# Mutating a nanobody against a Chryseobacterium JAB domain-containing protein

The surface covered by the nanobody, on a JAB domain-containing protein from Chryseobacterium, comprised two helical segments with adjoining strands and loops. It presented both charged and hydrophobic side chains. All structures and effects on binding described here were computed, and none was tested experimentally.

Target sequence: MNFKFENIKITIDESLLDIFNEYIQDDQKKNEAGGILTGLIYKDMVEVCNCSVPSSHDRRSRYNFVRSKIAAQEFLINRFKISDGREIYLGEWHTHPEQYPTPSYCDIVSFKKTIKTNKFYSELFFMIIVGTKGYYLAIYNKKGKVCYESKIPLE

Starting nanobody: EVQLVESGGGLVQAGGSLRLSCAASGFTVSRRPVDWYRQAPGKQRVVVASILTSGTTFYSNSVKGRFTISRDNAKNTVYLQMNSLKPEDTAVYYCAAIAIPKGEPPRPYWGQGTQVTVSS

Modelled complex:
Amino acid sequence: MNFKFENIKITIDESLLDIFNEYIQDDQKKNEAGGILTGLIYKDMVEVCNCSVPSSHDRRSRYNFVRSKIAAQEFLINRFKISDGREIYLGEWHTHPEQYPTPSYCDIVSFKKTIKTNKFYSELFFMIIVGTKGYYLAIYNKKGKVCYESKIPLE
Amino acid sequence: EVQLVESGGGLVQAGGSLRLSCAASGFTVSRRPVDWYRQAPGKQRVVVASILTSGTTFYSNSVKGRFTISRDNAKNTVYLQMNSLKPEDTAVYYCAAIAIPKGEPPRPYWGQGTQVTVSS
């Protein structure tokens, strides 16, 4: 998935879509899933290249996903170490059971809080919500303001 | 079924070279980041090299300039070329990736490991 935002090329690696598609809540038995996004920042490009996946320590239900801080921190630290600080936190992903999702109030408040209360190296942060027929994608700045929103159909 | 199988380990003199292979089945190596880890006796498993789907590579400081990660998409295999080997490189080497098994959620997969022993 490739697009431009303010003269910056945004690349969301197609392999992440493979991961997200496995967690689509297209069955009443499927619980909400989520994780963090990591990637690389260049002068004129941002590459979202990795995601964490739900762990056995996460709390999951049809409408709720509580990510383990330990598992998320271990994933982020490992990527940061091997990349010598080049691969960094870029945001979060999770699933919704509706066809074309929008973020809930809780999604927005929680994501803004994460951006504002942490010392992340990025200027841009991605919120990806996976619905049964499309993705919601938003880009936030480091002040926690949404700068870009898009609804992208599944293929 | 998803599998990662390492090979190419062995005993080598300090200053020598080895090429490790990680043959993947059940997923395409060019569609997932793949990492090499090593575990020395009595120590924790640590990542030493990584290759992203874009082809971007990363190396730990202890192996930079001596090790090269690469992949051959036609053979669905990731390689670790290890040059100028030192006794401190002695470890079991593992490849790892998050992959998607049939009928199951995505999860991390590890190979069974291949022993590298560097004698002085």
């Amino acid at each position: 998935m490739n697009f431009k935002f303010e003269n910056i090329k945004i690349t969301i690696d197609e392999s992440l879509l493979d991961i997200f598609n496995e967690y689509i809540q297209d069955d009443q038995k499927k619980n909400e899933a989520g994780g963090i996004l990591t990637g690389l920042i260049y002068k004129d490009m941002v590459e979202v290249c990795n995601c964490s996946v739900p762990s056995s320590h996460d709390r999951r239900s049809r409408y709720n996903f509580v990510r383990s801080k330990i598992a998320a921190q271990e994933f982020l630290i490992n990527r940061f170490k091997i990349s010598d600080g080049r691969e960094i936190y870029l945001g979060e992903w999770h699933t919704h059971p509706e066809q074309y999702p929008t973020p809930s109030y809780c999604d927005i408040v929680s994501f803004k809080k994460t951006i504002k209360t942490n010392k992340f190296y990025s200027e841009l942060f991605f919120m990806i919500i996976v619905g049964t027929k499309g993705y919601y994608l938003a880009i936030y700045n480091k002040k926690g303001k949404v700068c870009y929103e898009s609804k992208i159909p599944l293929e | 079924e998803v599998q990662l199988v390492e090979s190419g380990g062995g005993l080598v003199q300090a200053g020598g070279s080895l090429r490790l292979s990680c043959a993947a089945s059940g997923f395409t190596v060019s569609r997932r980041p793949v990492d090499w880890y090593r575990q020395a006796p009595g120590k924790q498993r640590v990542v030493v090299a990584s290759i992203l789907t874009s082809g971007t590579t990363f190396y730990s400081n202890s192996v930079k300039g001596r090790f090269t990660i690469s992949r051959d998409n036609a053979k669905n295999t990731v390689y670790l070329q290890m040059n100028s080997l030192k006794p401190e490189d002695t470890a079991v080497y593992y490849c790892a990736a998050i992959a998607i098994p049939k009928g199951e959620p995505p999860r991390p997969y590890w190979g069974q490991g291949t022993q590298v022993t560097v004698s002085s």

Numbering is sequential along each chain and follows no antibody scheme. Initially, the binder's CDR1 and CDR3 loops met the target helix bearing Asp18, Ile19, Glu22 and Tyr23, while CDR2 and nearby residues met the helix bearing Arg79 and Ile82. A script made each design by mutating the best binder so far, termed the incumbent.

## Arg31Gln, Pro33Ile and Phe58Leu

In the starting binder, Arg31 formed a salt bridge with target Asp18, Pro33 grazed target Cys49 and Asn50, and Phe58 rested against target Leu40, Ile82, Ser83 and Arg86. Together, the mutations lowered predicted affinity. Gln31 lost the bridge, although binder Arg32 took it up, and Ile33 lay against target Asn50. Leu58 kept only target Ser83, so reduced packing may have contributed.

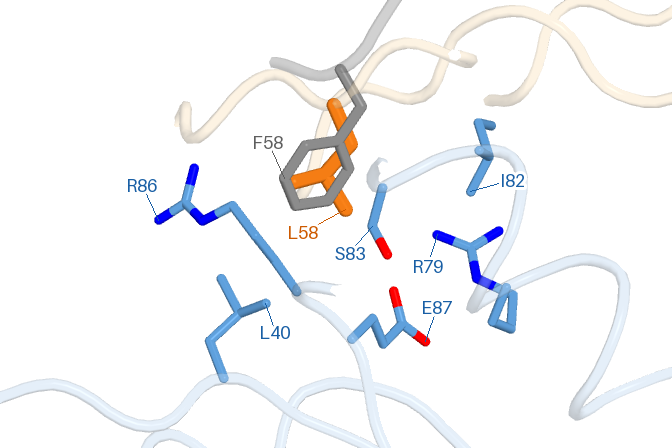
Phe58Leu, with the old side chain gray, the new one orange, and target residues including Leu40, Ile82, Ser83 and Arg86 blue. The close-ups each come from a single predicted structure, whose polar contacts are dashed; some don't hold up in repeat predictions, and the text doesn't count them.

## Ser50Glu and Glu104His

Binder Ser50 hydrogen-bonded to target Arg79 and contacted Ile82 in the same helix, while Glu104 only brushed target Glu22. Versus the incumbent, the variant was predicted to be the weaker binder. Glu50 formed a salt bridge with target Arg79, but binder Asp35 lost its own, and CDR3 lost contacts with target Tyr23. The new carboxylate also approached target Glu87, suggesting that one bridge had been exchanged for another at the price of repulsion.

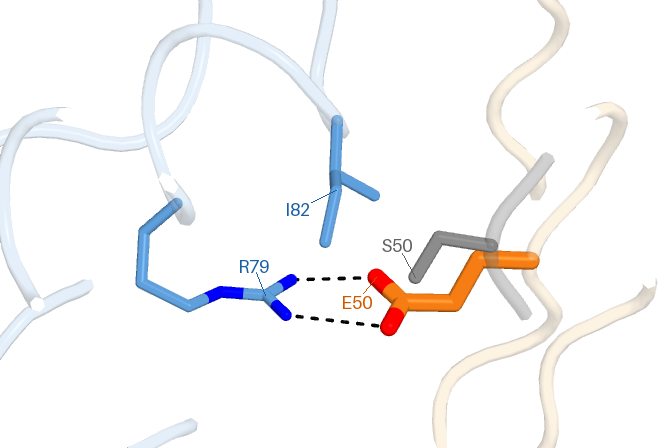
Ser50Glu beside target Arg79 and Ile82.

## Arg31Ser and Ile100Arg

These mutations replaced Arg31, the partner of target Asp18, and Ile100, which lay across target Asp18, Ile19 and Glu22. The modelled complex seemed far more loosely bound. No reliable pose emerged, so contacts could not explain the result, although arginine may have been too long for position 100 despite the acids nearby.

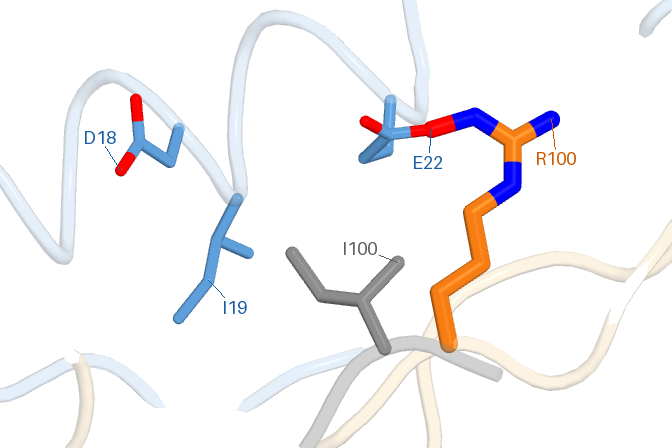
Ile100Arg with target Asp18, Ile19 and Glu22.

## Pro33Asn

Binder Pro33 made only marginal contact with the target strand at Cys49 and Asn50. The Pro33Asn substitution greatly enhanced predicted affinity, and this design became the incumbent. Asn33 hydrogen-bonded to target Asn50 and the backbone of target Cys49, probably because its amide supplied polar groups that proline lacked. Binder Arg32 also exchanged its packing against target Ile19 for a salt bridge with target Asp18.

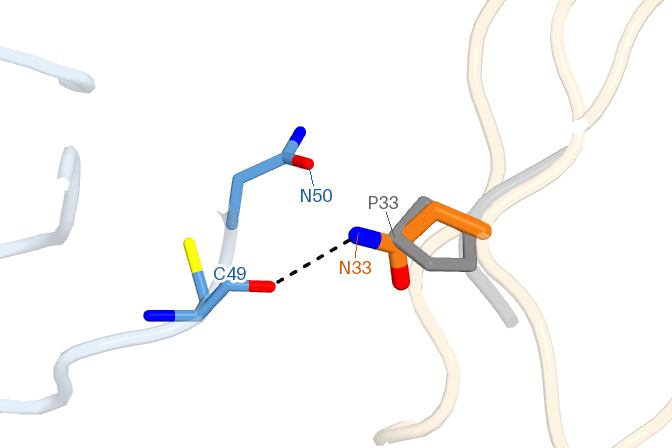
Pro33Asn beside target Cys49 and Asn50.

## Phe58Ile

The ring of binder Phe58 spanned target Leu40, Ile82, Ser83 and Arg86. Compared with the incumbent, Phe58Ile was predicted to reduce affinity sharply. Ile58 retained only target Leu40, and the binder shifted. Its Ser54 and Thr56 gained hydrogen bonds to target Glu47, but Thr53 lost its bond to target Asp13, and Lys64 lost target Asp84 and approached the like-charged Arg86. The flat ring apparently helped to seat the whole region.

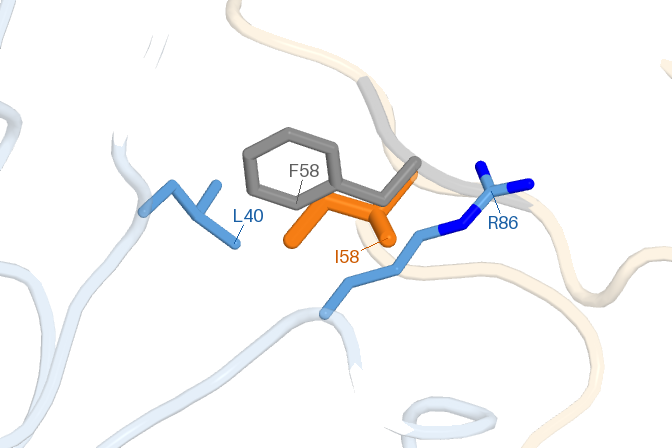
Phe58Ile near target Leu40 and Arg86, with the old binder superimposed on the new pose.

## Tyr59Leu and Glu104Gly

Binder Tyr59 shared a backbone hydrogen bond with target Ile82, and Glu104 lay at the fringe of target Glu22. Relative to the incumbent, computed affinity was raised, and both mutations were carried forward. Leu59 and Gly104 made only faint contact with those respective partners, leaving the gain unexplained by contacts. Removing an acid near target Glu22 may have helped, but neither mutation was made alone.

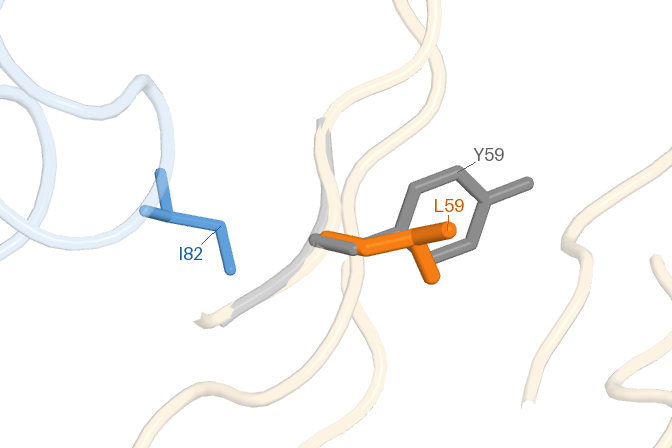
Tyr59Leu beside target Ile82.

## Ile100Ala

In the incumbent, Ile100 rested against target Asp18 and Glu22. The Ile100Ala variant was expected to be the weaker binder and was not retained. Ala100 reached only target Glu22, suggesting that, in this setting, a methyl group covered too little of the helix.

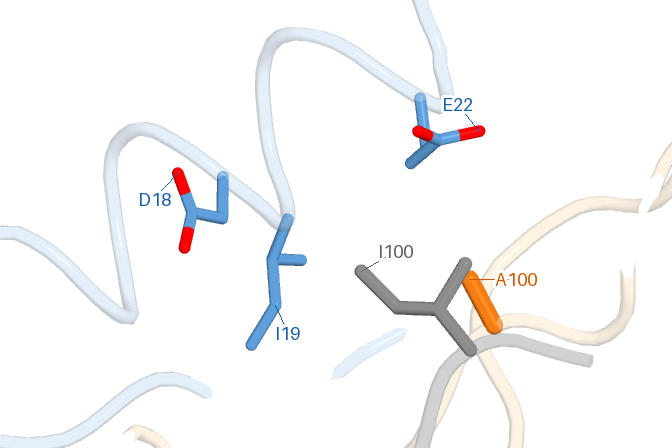
Ile100Ala with target Asp18, Ile19 and Glu22.

## Arg32Tyr, Ile100Ala and Pro106Ala

Binder Arg32 bridged to target Asp18, and Ile100 contacted target Asp18 and Glu22. Binder Pro106 lay against target Ile19, Glu22 and Tyr23, with a backbone hydrogen bond to the last. With all three mutations, the modelled complex seemed more tightly bound, and the design became the incumbent.

Tyr32 rested on target Ser15 and Asp18 and hydrogen-bonded to the latter. Ala100 reached target Asp18, Ile19 and Glu22, while Ala106 preserved the proline's contacts. Binder Thr53 and Pro108 gained packing against target Asp13 and Val53, respectively, although Pro105 left target Tyr23. Since Ile100Ala had been unfavorable alone, the accompanying mutations probably let the small side chain settle closer to the helix.

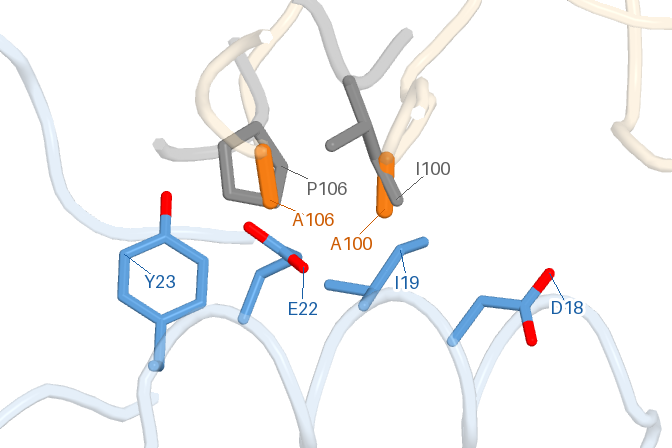
Pro106Ala and Ile100Ala with target Asp18, Ile19, Glu22 and Tyr23.

## Ser50Arg

Binder Ser50 still hydrogen-bonded to target Arg79 and touched target Ile82. The Ser50Arg substitution greatly reduced predicted affinity. The binder could not be placed with confidence, plausibly because a long, positive side chain crowded the site and repelled target Arg79.

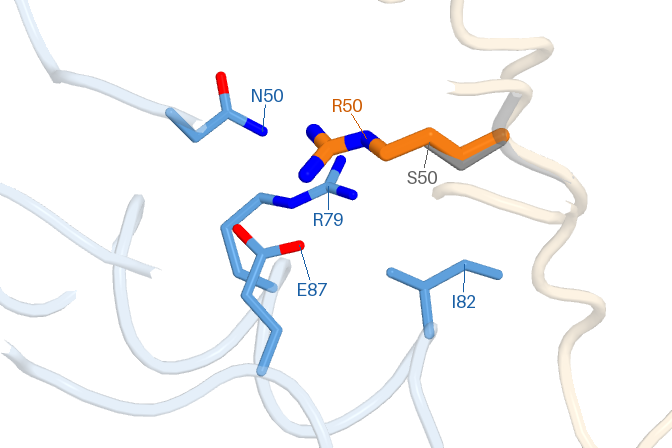
Ser50Arg superimposed on the earlier pose, near target Asn50, Arg79, Ile82 and Glu87.

## Thr57Ser

Binder Thr57 made only glancing contact with target Arg86. Thr57Ser was predicted to leave affinity about the same, and the incumbent was kept. Ser57 had no persistent target contact, so the missing methyl group had probably contributed little.

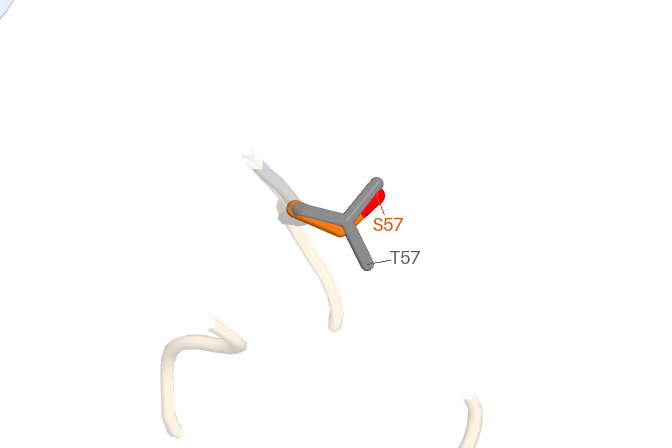
Thr57Ser, with no target residue near enough to be drawn.

## Arg31Tyr and Phe58Trp

Binder Arg31 paired with target Asp18, and Phe58 occupied the patch formed by target Leu40, Ile82, Ser83 and Arg86. Relative to the incumbent, the double mutant's computed affinity was much lower. No dependable pose was obtained. The loss of positive charge, the bulkier indole ring, or both could have been responsible.

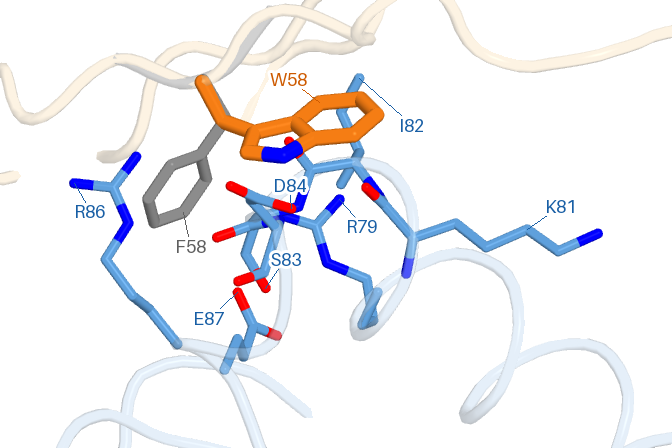
Phe58Trp superimposed on the earlier pose, near target residues including Ile82, Ser83 and Arg86.

## Arg31Gly and Asp35Glu

Binder Arg31 and Asp35 formed salt bridges to separate helices, at target Asp18 and Arg79. Versus the incumbent, the variant was predicted to be a far weaker binder, and its placement was uncertain. Glycine could not supply the first bridge, and the extra methylene of glutamate may have misaligned the second.

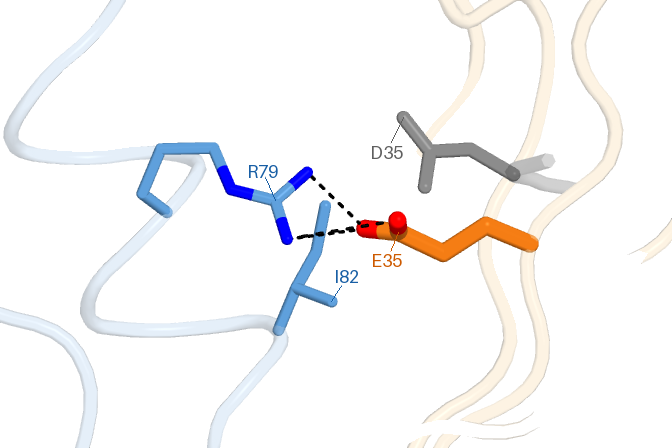
Asp35Glu beside target Arg79 and Ile82.

## Arg31Lys, Tyr32His and Thr57Asp

Binder Arg31 and Tyr32 both engaged target Asp18, Tyr32 also covered target Ser15, and Thr57 skimmed target Arg86. With these mutations, the modelled complex seemed much more loosely bound. Lys31 only brushed target Ser15, His32 made no lasting contact, and Asp57 remained peripheral. Binder Ala100 also lost target Asp18 and Ile19. Conserving a positive charge and a ring in CDR1 was apparently insufficient to hold this helix.

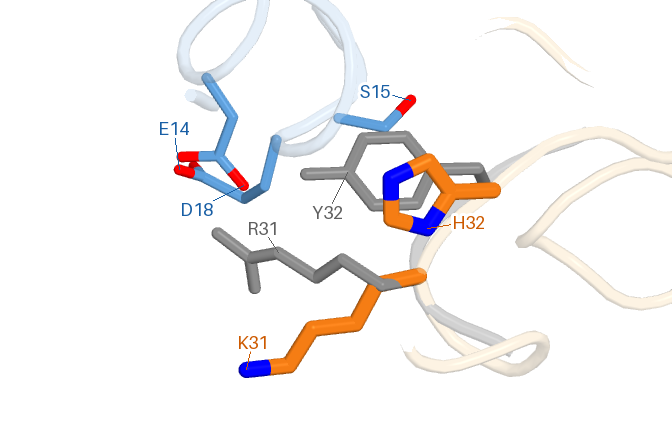
Tyr32His and Arg31Lys with target Glu14, Ser15 and Asp18.

## Asn33Val, Leu59Tyr and Ala100Ile

Binder Asn33 hydrogen-bonded to target Cys49 and Asn50, Leu59 grazed target Ile82, and Ala100 contacted target Asp18, Ile19 and Glu22. The substitutions greatly reduced predicted affinity, leaving no well-defined pose. Valine could not reproduce the amide's hydrogen bonds, a plausible cause, although the two reversions may also have contributed.

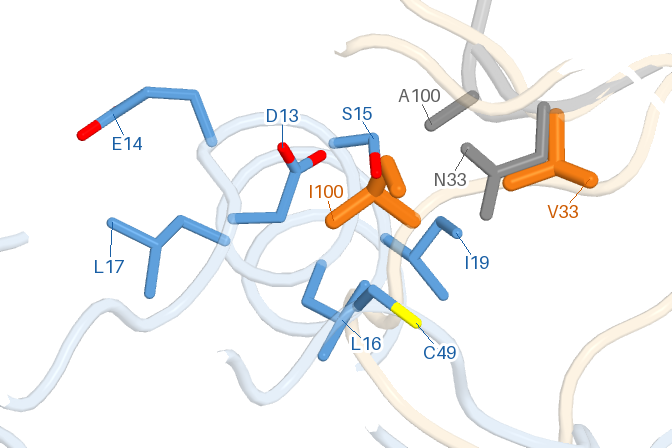
Ala100Ile and Asn33Val superimposed on the earlier pose, with target residues including Ser15, Ile19 and Cys49.

## Tyr32Asn, Ala106His and Pro108Tyr

Binder Tyr32 met target Ser15 and Asp18, Ala106 met target Ile19, Glu22 and Tyr23, and Pro108 met target Val53. Compared with the incumbent, this combination was predicted to reduce affinity severely. Its contacts could not be assigned reliably. Removing the CDR1 ring while enlarging two CDR3 residues may have spoiled a close fit.

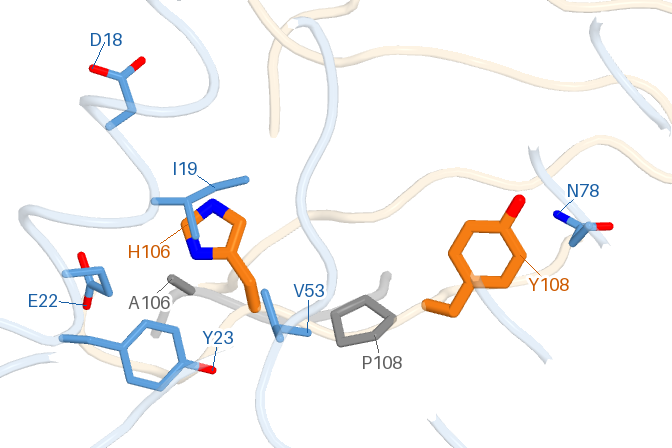
Ala106His and Pro108Tyr with target residues including Ile19, Glu22, Tyr23 and Val53.

## Ser50Arg and Gly104Arg

Binder Ser50 sat against target Arg79 and Ile82, whereas Gly104 scarcely reached target Glu22. With arginine at both positions, computed affinity fell far below the incumbent's, and the pose was unresolved. Ser50Arg alone had behaved similarly and probably sufficed to explain the loss, leaving the effect of Gly104Arg unknown.

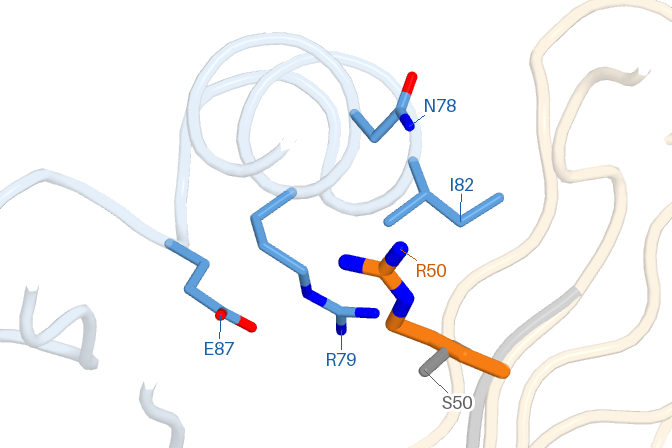
Ser50Arg superimposed on the earlier pose, near target Asn78, Arg79, Ile82 and Glu87.

## Arg31Glu, Tyr32Asn and Leu59Pro

Binder Arg31 and Tyr32 converged on target Asp18, while Leu59 lightly touched target Ile82. Versus the incumbent, the variant was expected to bind far more weakly. Without a trustworthy pose, the cause remained uncertain: Glu31 could have repelled target Asp18, Asn32 lacked the ring's packing surface, and Pro59 might have distorted the CDR2 backbone.

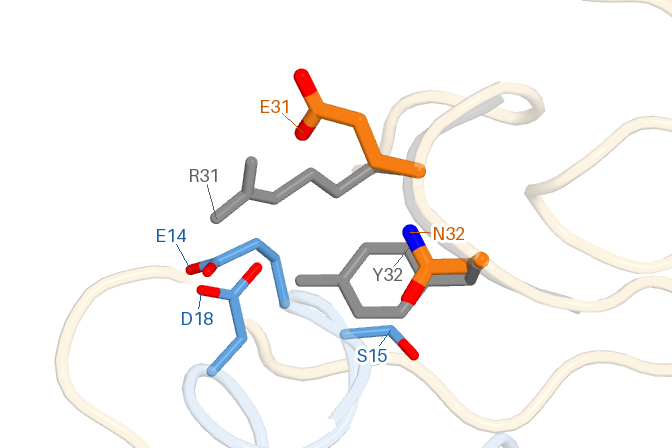
Tyr32Asn and Arg31Glu superimposed on the earlier pose, near target Glu14, Ser15 and Asp18.

## Tyr32Arg

This reversion replaced the ring that lay against target Ser15 and hydrogen-bonded to target Asp18. With Tyr32Arg, the modelled complex seemed more loosely bound. Arg32 formed salt bridges with target Asp18 and Glu22, and Pro105 regained target Tyr23. However, Ala100 lost target Asp18 and Ile19, and Thr53 lost its packing against target Asp13. This single mutation isolated a contribution from tyrosine, suggesting that the close packing it supported outweighed the added salt bridges.

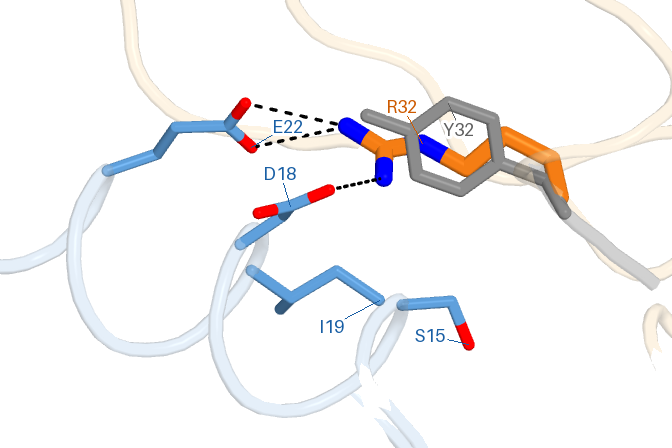
Tyr32Arg with target Ser15, Asp18, Ile19 and Glu22.

## The resulting design and the target's preferences

The best design carried Arg32Tyr, Pro33Asn, Tyr59Leu, Ile100Ala, Glu104Gly and Pro106Ala. Its interface was modelled with confidence, and it was predicted to bind far better than the starting nanobody.

Final sequence: EVQLVESGGGLVQAGGSLRLSCAASGFTVSRYNVDWYRQAPGKQRVVVASILTSGTTFLSNSVKGRFTISRDNAKNTVYLQMNSLKPEDTAVYYCAAIAAPKGGPARPYWGQGTQVTVSS

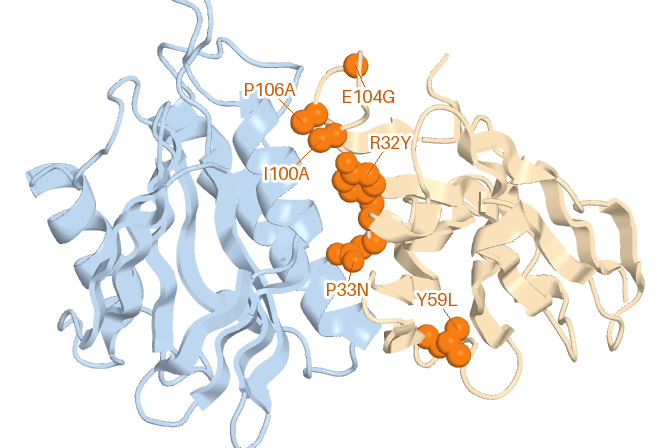
The final complex, with the target pale blue, the binder pale orange, and side chains differing from the start as orange spheres.

At the target's acidic helix, the predictions favored binder Arg31 and Tyr32 around target Asp18. Every design replacing Arg31 fared worse, although none changed it alone. Small side chains at binder positions 100 and 106 suited the surface around target Ile19 and Glu22, but Ala100 was favored only in combination with Tyr32 and Ala106. At the target strand, the clearest single gain came from an amide at binder position 33, able to hydrogen-bond to target Cys49 and Asn50.

At the other helix, the favored designs kept binder Asp35 paired with target Arg79, a small hydroxyl side chain at position 50, and phenylalanine at 58 across target Leu40, Ile82, Ser83 and Arg86. The predictions argued against long, charged residues at binder position 50, aliphatic replacements at 58 and, less certainly, tryptophan at 58 or added bulk in CDR3. They gave no support to adding salt bridges at the expense of existing packing and hydrogen bonds.